The target was NADH-quinone oxidoreductase subunit C from Thermoprotei, or possibly one domain of it, and the binder was a 114-residue nanobody.

Target sequence: MEELGNECSLQPIGPYRYQCIIEKEKIRGLAHRLSAMETTFLLLTATDYPDEKKFELTYVFWNHASKSLIIIKTHVNRDSPQIDTISDLFPGATYSEAEAYDLVGVDFIGNPHIKRGIFAPTDVVEKGIFPLRKDSGV

Starting nanobody: QVQLQESGGGLVQAGGSLRLSCAASGSFSSDDPVGWYRQAPGKQREFVAISVGELTFYAGSVKGRFTISRDNAKNTVYLQMNSLEPEDTAVYYCNVETDGVDYWGQGTQVTVSA

Predicted starting complex, target first:
């Protein structure tokens, strides 16, 4: 498996499965490197850790040359939950980012499709609630 | 040396179903990546589905309609295709990587009529 620059040394977590944990500020550089390697964006999930006051973002990519899953994890502060978009480099991420924003409240700076109400019910949006937060009451 | 042979393609009406099979001449393990790719005329080959260990992933255009599976005892990979659309028309290729070697089948034609 090819190393993804200075900020990310991939660690095997199983056969054909590799993981790297990065600082959120490195997401753009890493996405640029991944976009130059026969790589497809597969999914993005956001996990709420309220006791640690953070959200964990998990990006999953498939590298077609090495036939491997590349899993990138990063954290954003729950009180200021923002990270740069990757949707310009991986158009497949556009609605995954919009969904994470609408349901969890992570803001993806530069994604033109970020808005409330695409995925969350209208009554929840009108109350200002992000329904997949663990303290949302829904 | 592993050889892959796809079968199960053909002509089907939109909304219909097909099941593709890919028979391998050698064995592969549950950890070996297997996948389906497709190529429409005049387009680049594109990812359809992959299976790695217990994980499966699909291209967005087929998610919810297609299912990859495998039977390692029979050395066979499957692609169940439901709710077929004319945009699914392509040559479908089976892919298996084992022992660091990347194997591809010859392809099977799937044609979905409106």
């Amino acid at each position: 498996m090819e190393e993804l620059g200075n900020e990310c040394s991939l660690q095997p977590i199983g056969p054909y499965r590799y993981q790297c944990i990065i600082e959120k500020e490195k997401i753009r550089g890493l996405a640029h490197r991944l976009s130059a390697m026969e790589t497809t964006f597969l999914l993005l999930t956001a996990t709420d850790y309220p006791d640690e006051k953070k959200f964990e973002l998990t990006y999953v990519f498939w590298n077609h040359a090495s036939k491997s899953l590349i899993i990138i994890k990063t954290h954003v502060n729950r009180d200021s939950p923002q990270i740069d978009t990757i949707s310009d480099l991986f158009p497949g991420a556009t609605y995954s980012e919009a969904e994470a924003y609408d349901l969890v409240g992570v803001d993806f700076i530069g994604n033109p499709h970020i808005k409330r109400g695409i995925f969350a019910p209208t009554d929840v949006v009108e109350k200002g609630i992000f329904p997949l937060r663990k303290d949302s009451g829904v | 040396q592993v050889q892959l042979q796809e079968s199960g393609g053909g002509l089907v009406q939109a909304g219909g179903s097909l099941r593709l099979s890919c028979a391998a001449s050698g064995s592969f393990s549950s950890d070996d990546p297997v996948g389906w790719y497709r190529q429409a005329p005049g387009k680049q080959r594109e990812f359809v589905a992959i299976s790695v260990g217990e994980l499966t992933f699909y291209a967005g255009s087929v998610k919810g309609r297609f299912t990859i599976s495998r039977d390692n005892a029979k050395n066979t990979v499957y692609l169940q295709m439901n709710s077929l659309e004319p945009e699914d028309t392509a040559v479908y290729y089976c892919n298996v990587e084992t022992d660091g070697v990347d194997y591809w089948g010859q392809g099977t034609q799937v044609t979905v009529s409106a």

Residues are numbered sequentially along each chain, without an antibody numbering scheme. Nothing was tested at the bench, so every structure and binding effect here is a prediction.

The target's site included the strand residues Arg17, Thr40, Leu42, Leu43, Val60, Trp62, Lys67 and Leu69, with Pro15, Tyr16 and His64 in loops. The starting nanobody met it with all three binding loops (CDR1, CDR2 and CDR3) and the framework residues Tyr37 and Phe47.

## Candidate 1

With L55E, the binder was predicted to bind more strongly than the starting design. In CDR2, Leu55 had only grazed the target's Arg17 and Leu69. Glutamate formed a salt bridge with the positively charged Arg17, the likely source of the gain, and the swap was kept.

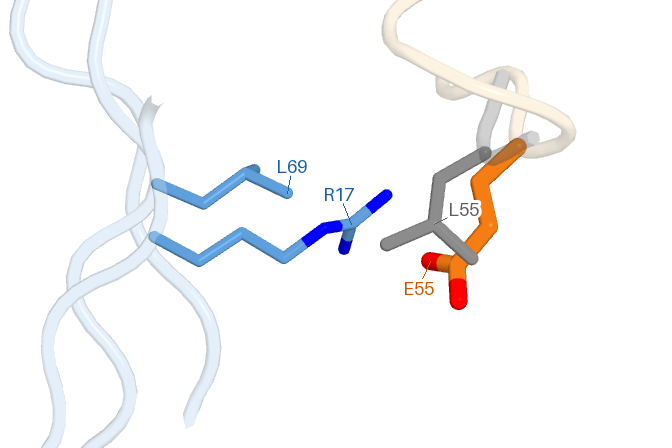
L55E beside target Arg17 and Leu69, with the old side chain gray, the new one orange and target residues blue. Each close-up shows one of several predicted models, with close polar atoms joined by dashes; some don't hold up in repeat predictions, and the text doesn't count them.

## Candidate 2

For P33I and F57W, the model indicated severely impaired binding. CDR1's Pro33 had rested against target Tyr16, Trp62 and Lys67, and CDR2's Phe57 against Leu42, Leu43 and Leu69. No reliable pose emerged, so the blame could not be divided. Both swaps were dropped.

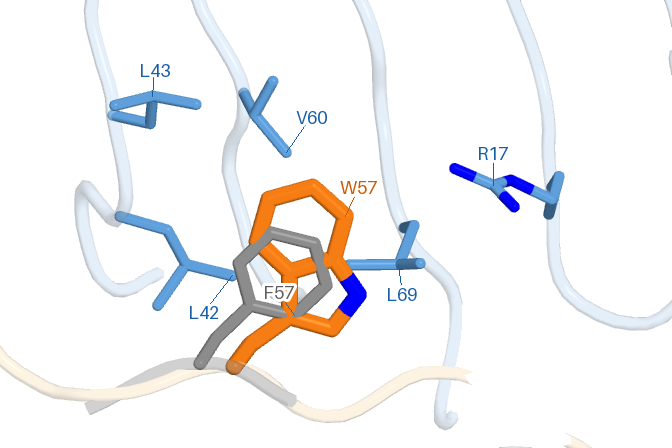
F57W near target Leu42, Leu43, Val60 and Leu69.

## Candidate 3

P33M with I50Y pushed predicted binding sharply downward, and neither was kept. Pro33 and CDR2's Ile50 had both touched the target's Trp62. Losing proline's rigidity or adding a bulky, polar-tipped tyrosine might have disturbed that packing, but the model could not place this variant with confidence.

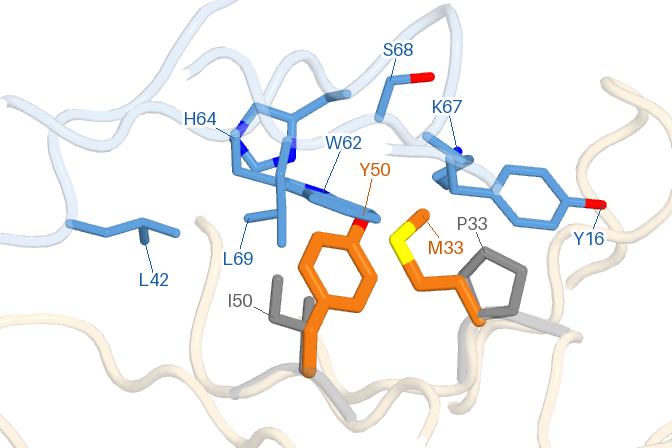
P33M and I50Y laid onto the earlier pose, near target Tyr16, Leu42, Trp62 and Lys67.

## Candidate 4

The complex carrying D32N and D102P was predicted to be far less tight than that of the best design so far. CDR1's Asp32 had merely brushed target Tyr16, whereas CDR3's Asp102 had formed a salt bridge with Lys67, which proline cannot do. The pose became uncertain, and the pair was discarded.

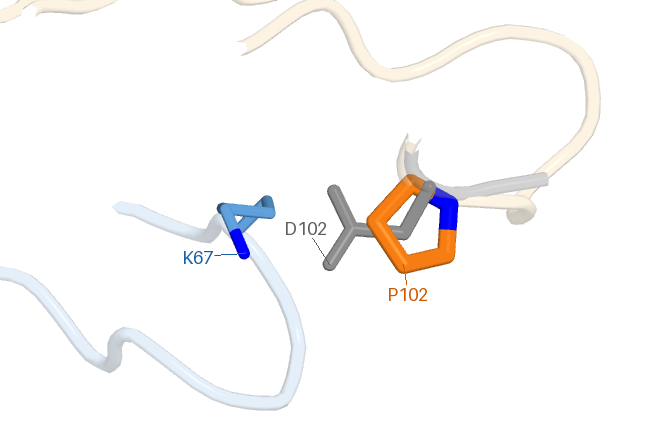
D102P laid onto the earlier pose, beside target Lys67.

## Candidate 5

When V52I, E97D and D99R were introduced, predicted binding improved. In CDR2, Ile52 retained valine's backbone hydrogen bond to target Arg17 and contact with Leu69, and also reached Trp62. In CDR3, Asp97 still lay against Lys67, while Arg99 newly grazed Tyr16. Binder Phe47 also gained contact with Trp62, and binder Asn95 a hydrogen bond to Lys67. The three swaps went forward, their separate contributions unknown.

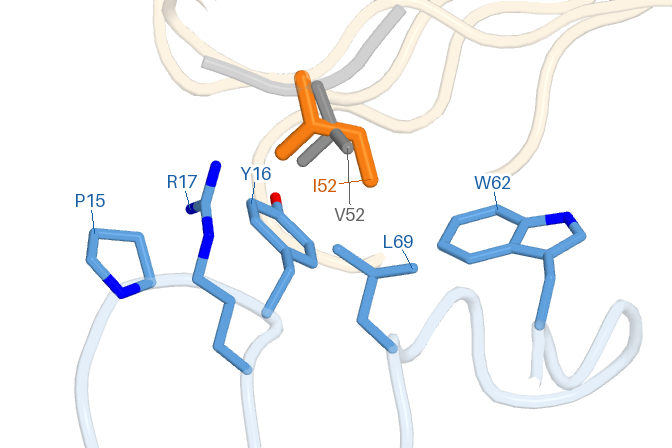
V52I among target Tyr16, Arg17, Trp62 and Leu69.

## Candidate 6

With D31I and G53D, the binder was expected to bind more strongly than the best design so far. CDR1's position 31 lost its contact with target Pro15, but CDR2's Asp53 made a salt bridge with Arg17, which glycine had hardly touched. Binder Asp32 and Asp102 gained hydrogen bonds to Tyr16 and His64 respectively, while Ile52 lost its bond to Arg17 and Phe47 left His64. A second acid at Arg17 plausibly helped, and both swaps stayed.

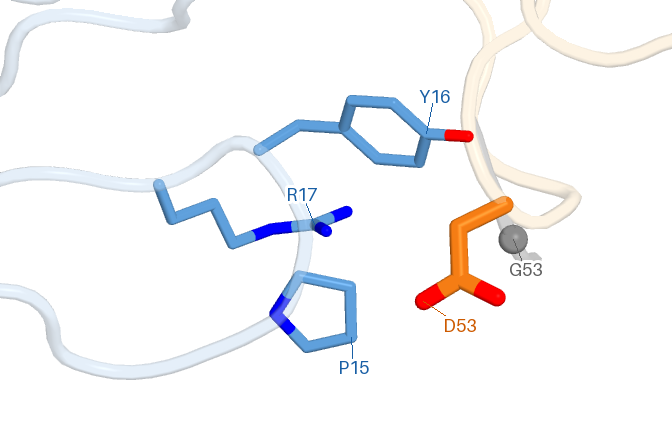
G53D beside target Pro15, Tyr16 and Arg17.

## Candidate 7

For F28I and V34M in CDR1 with E54G in CDR2, the model indicated improved binding. None of these positions steadily touched the target before or after, although binder Asp53 now settled against Pro15 and Arg17. Any benefit was probably indirect, perhaps through loop shape. All three were retained.

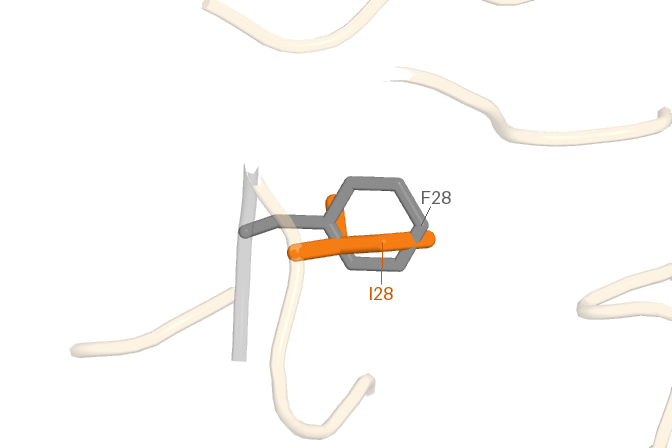
F28I, with no target residue close enough to draw.

## Candidate 8

E55D with N95S drove predicted binding steeply downward. The shorter Asp55 still bridged to target Arg17, while Ser95 lost the light contacts that CDR3's Asn95 had made with His64 and Lys67. Binder Phe57 reached Val60, but Asp32 lost its hold on Tyr16, and Tyr37 its hydrogen bond to Trp62. Those losses may have contributed, and both swaps were dropped.

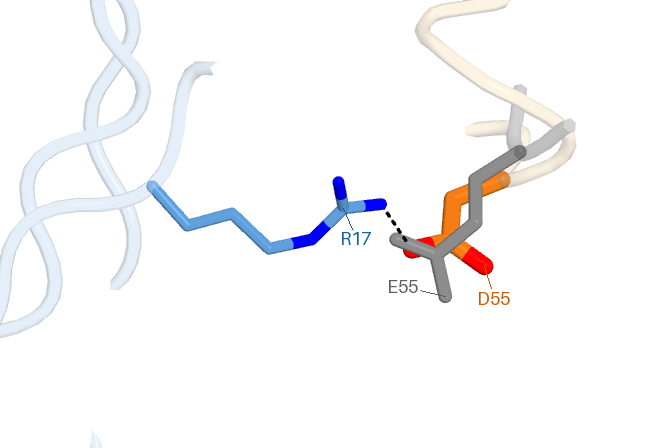
E55D beside target Arg17.

## Candidate 9

The complex carrying I50F and I52V was predicted to be tighter than that of the best design so far. Phe50 touched target Leu42 as well as Trp62, and the restored Val52 kept isoleucine's contacts with Tyr16, Trp62 and Leu69. Binder Phe57 gained Val60, although Asp32 and Pro33 lost contacts with Tyr16. The aromatic ring probably covered the hydrophobic surface more fully, and the pair was carried forward.

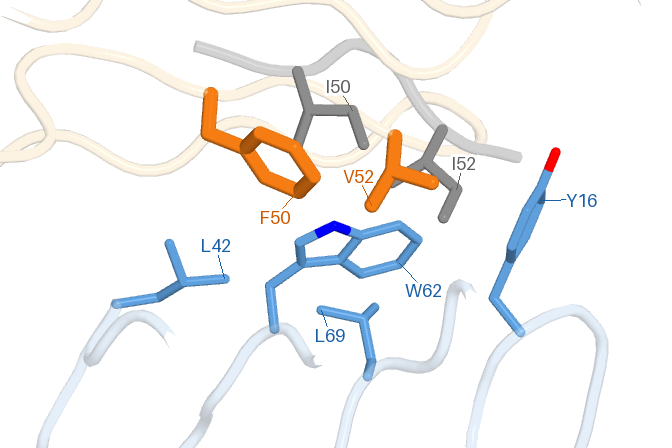
I52V and I50F against target Tyr16, Leu42, Trp62 and Leu69.

## Candidate 10

When Y58R, G100R and D102G were introduced, predicted binding declined sharply. CDR2's Tyr58 had just brushed target Leu42, and CDR3's Gly100 had brushed Lys67. The swaps removed Asp102's salt bridge and added positive charge near that lysine, a plausibly unfavorable combination. No dependable pose remained, and none was kept.

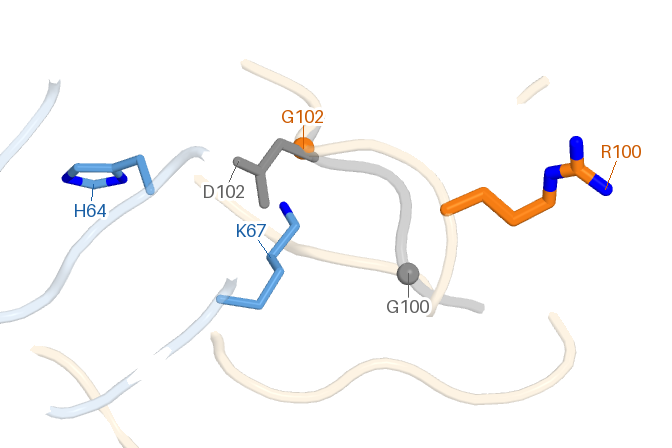
G100R and D102G laid onto the earlier pose, near target His64 and Lys67.

## Candidate 11

With D102Q alone, the binder was predicted to bind far more weakly than the best design so far, and its pose was uncertain. Glutamine is polar but neutral, so it could not replace the salt bridge to target Lys67. This suggested that the charge itself mattered, and Asp102 stayed.

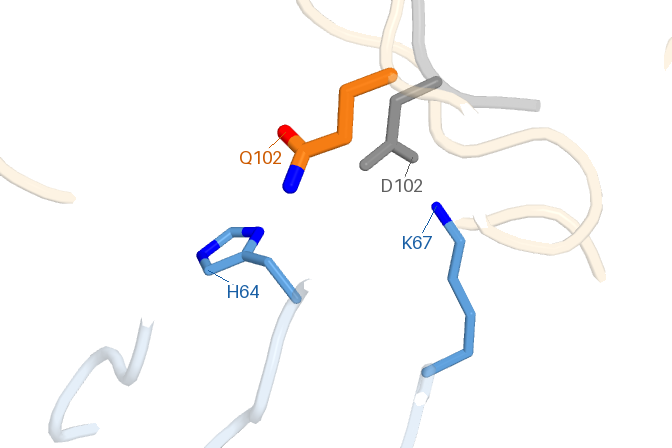
D102Q laid onto the earlier pose, near target His64 and Lys67.

## Candidate 12

For P33D, the model indicated greatly impaired binding and gave no trustworthy pose. Pro33 had been lying against target Trp62. Its rigid, nonpolar ring probably suited both the loop and that aromatic surface, a reading consistent with the isoleucine and methionine variants. Proline was retained.

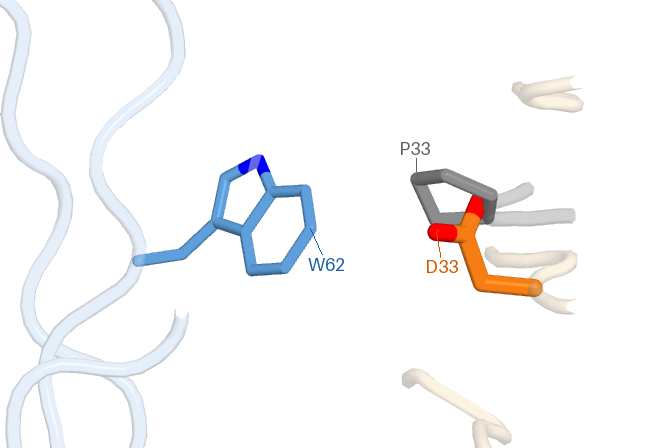
P33D beside target Trp62.

## Candidate 13

F57I, Y58N and D97S together pushed predicted binding far downward. Phe57 had spanned target Leu42, Leu43, Val60 and Leu69, Tyr58 had skimmed Leu42, and Asp97 had by now formed a salt bridge with Lys67. Losing either the broad ring or the charge could have hurt, but no clear pose emerged. All three were rejected.

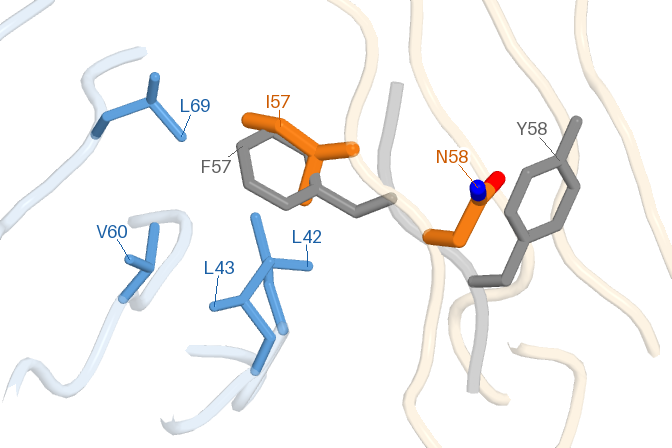
F57I and Y58N near target Leu42, Leu43, Val60 and Leu69.

## Candidate 14

The complex carrying V52L, D53S and Y58T was predicted to be much less tight than that of the best design so far. Leu52 and Thr58 kept their predecessors' contacts, but Ser53 lost the salt bridge to target Arg17 and only grazed Tyr16. Binder Asp32 lost its hydrogen bond to Tyr16, although Tyr37 gained one to His64. The missing charge was the likeliest cause, and the swaps were discarded.

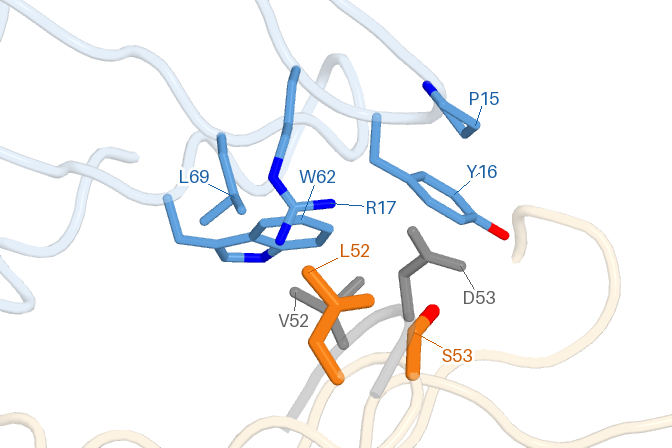
V52L and D53S near target Tyr16, Arg17, Trp62 and Leu69.

## Candidate 15

When F50M and F57L were introduced, predicted binding fell steeply and the pose became unreliable. The two rings had covered target Leu42, Leu43, Val60, Trp62 and Leu69. Their replacements were also hydrophobic, which suggested that shape mattered too. Both phenylalanines stayed.

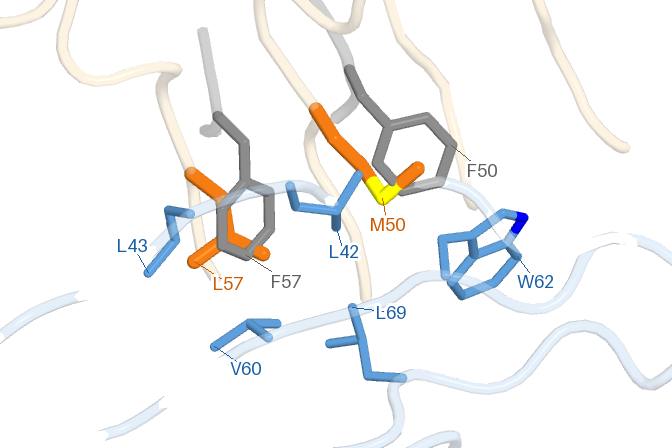
F57L and F50M near target Leu42, Leu43, Val60, Trp62 and Leu69.

## Candidate 16

With D32W, F50W and G100L, the binder was expected to bind far more weakly than the best design so far. Asp32 had hydrogen-bonded to target Tyr16, Phe50 had touched Leu42 and Trp62, and Gly100 had grazed Lys67. Three larger side chains may have crowded the interface, though no convincing pose was available to show it. None went forward.

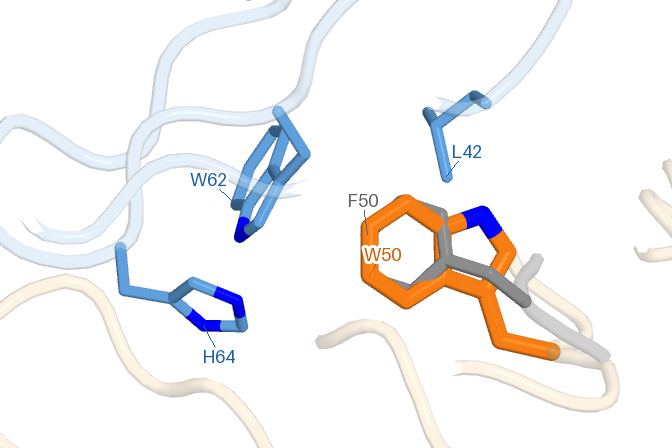
F50W laid onto the earlier pose, near target Leu42, Trp62 and His64.

## Candidate 17

For F50I and V52L, the model indicated impaired binding. Ile50 kept target Trp62 but lost Leu42, while Leu52 matched valine's contacts. Binder Phe57 lost Val60, and Asp32 and Pro33 regained contacts with Tyr16. This mirrored candidate 9 and supported a preference for phenylalanine at 50, although position 52 changed both times. The pair was dropped.

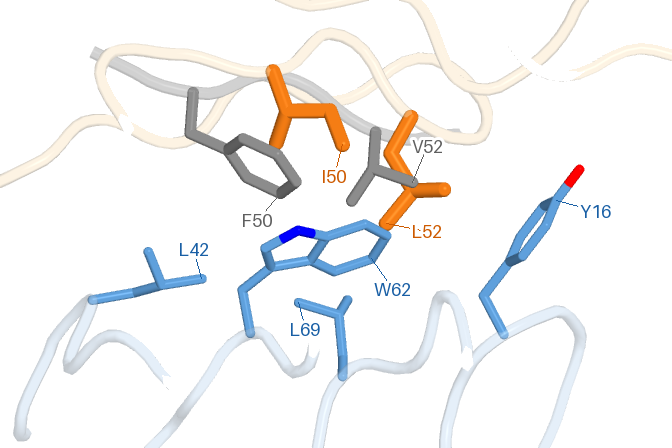
V52L and F50I against target Tyr16, Leu42, Trp62 and Leu69.

## The resulting design

Candidate 9 was the best overall, with a confidently modelled interface and far stronger predicted binding than the start. It carried F28I, D31I, V34M, I50F, G53D, E54G, L55E, E97D and D99R.

Final sequence: QVQLQESGGGLVQAGGSLRLSCAASGSISSIDPMGWYRQAPGKQREFVAFSVDGETFYAGSVKGRFTISRDNAKNTVYLQMNSLEPEDTAVYYCNVDTRGVDYWGQGTQVTVSA

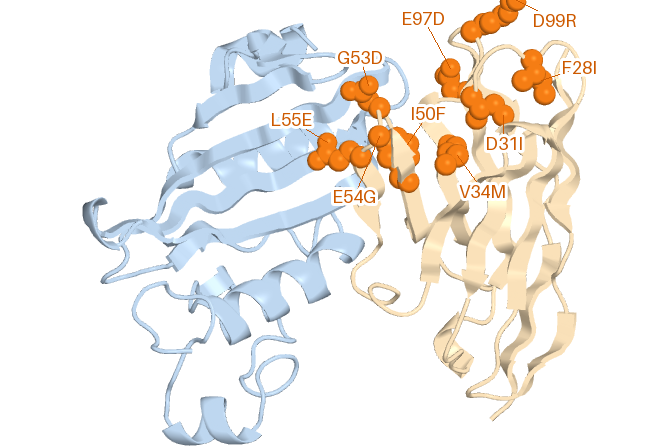
The whole final complex, with the target pale blue, the binder pale orange and side chains differing from the start as orange spheres.

The predictions favored a hydrophobic center with acids on either side. Binder Phe50, Val52 and Phe57 covered the target's Leu42, Leu43, Val60, Trp62 and Leu69, with Pro33 also on Trp62. Framework Phe47 lay on Thr40, Phe41 and Leu42, and Tyr37 on His64, though neither was varied. Binder Asp53 and Glu55 paired with target Arg17, and Asp97 and Asp102 with Lys67.

Single swaps gave the clearest evidence, favoring glutamate at 55, aspartate at 102 and proline at 33. Combined swaps suggested keeping phenylalanine at 50 and 57 and a β-branched side chain at 52. The predictions argued against neutralizing the acids facing Arg17 or Lys67, putting a charge at 33 beside Trp62, or exchanging either central phenylalanine for a larger ring or an aliphatic side chain.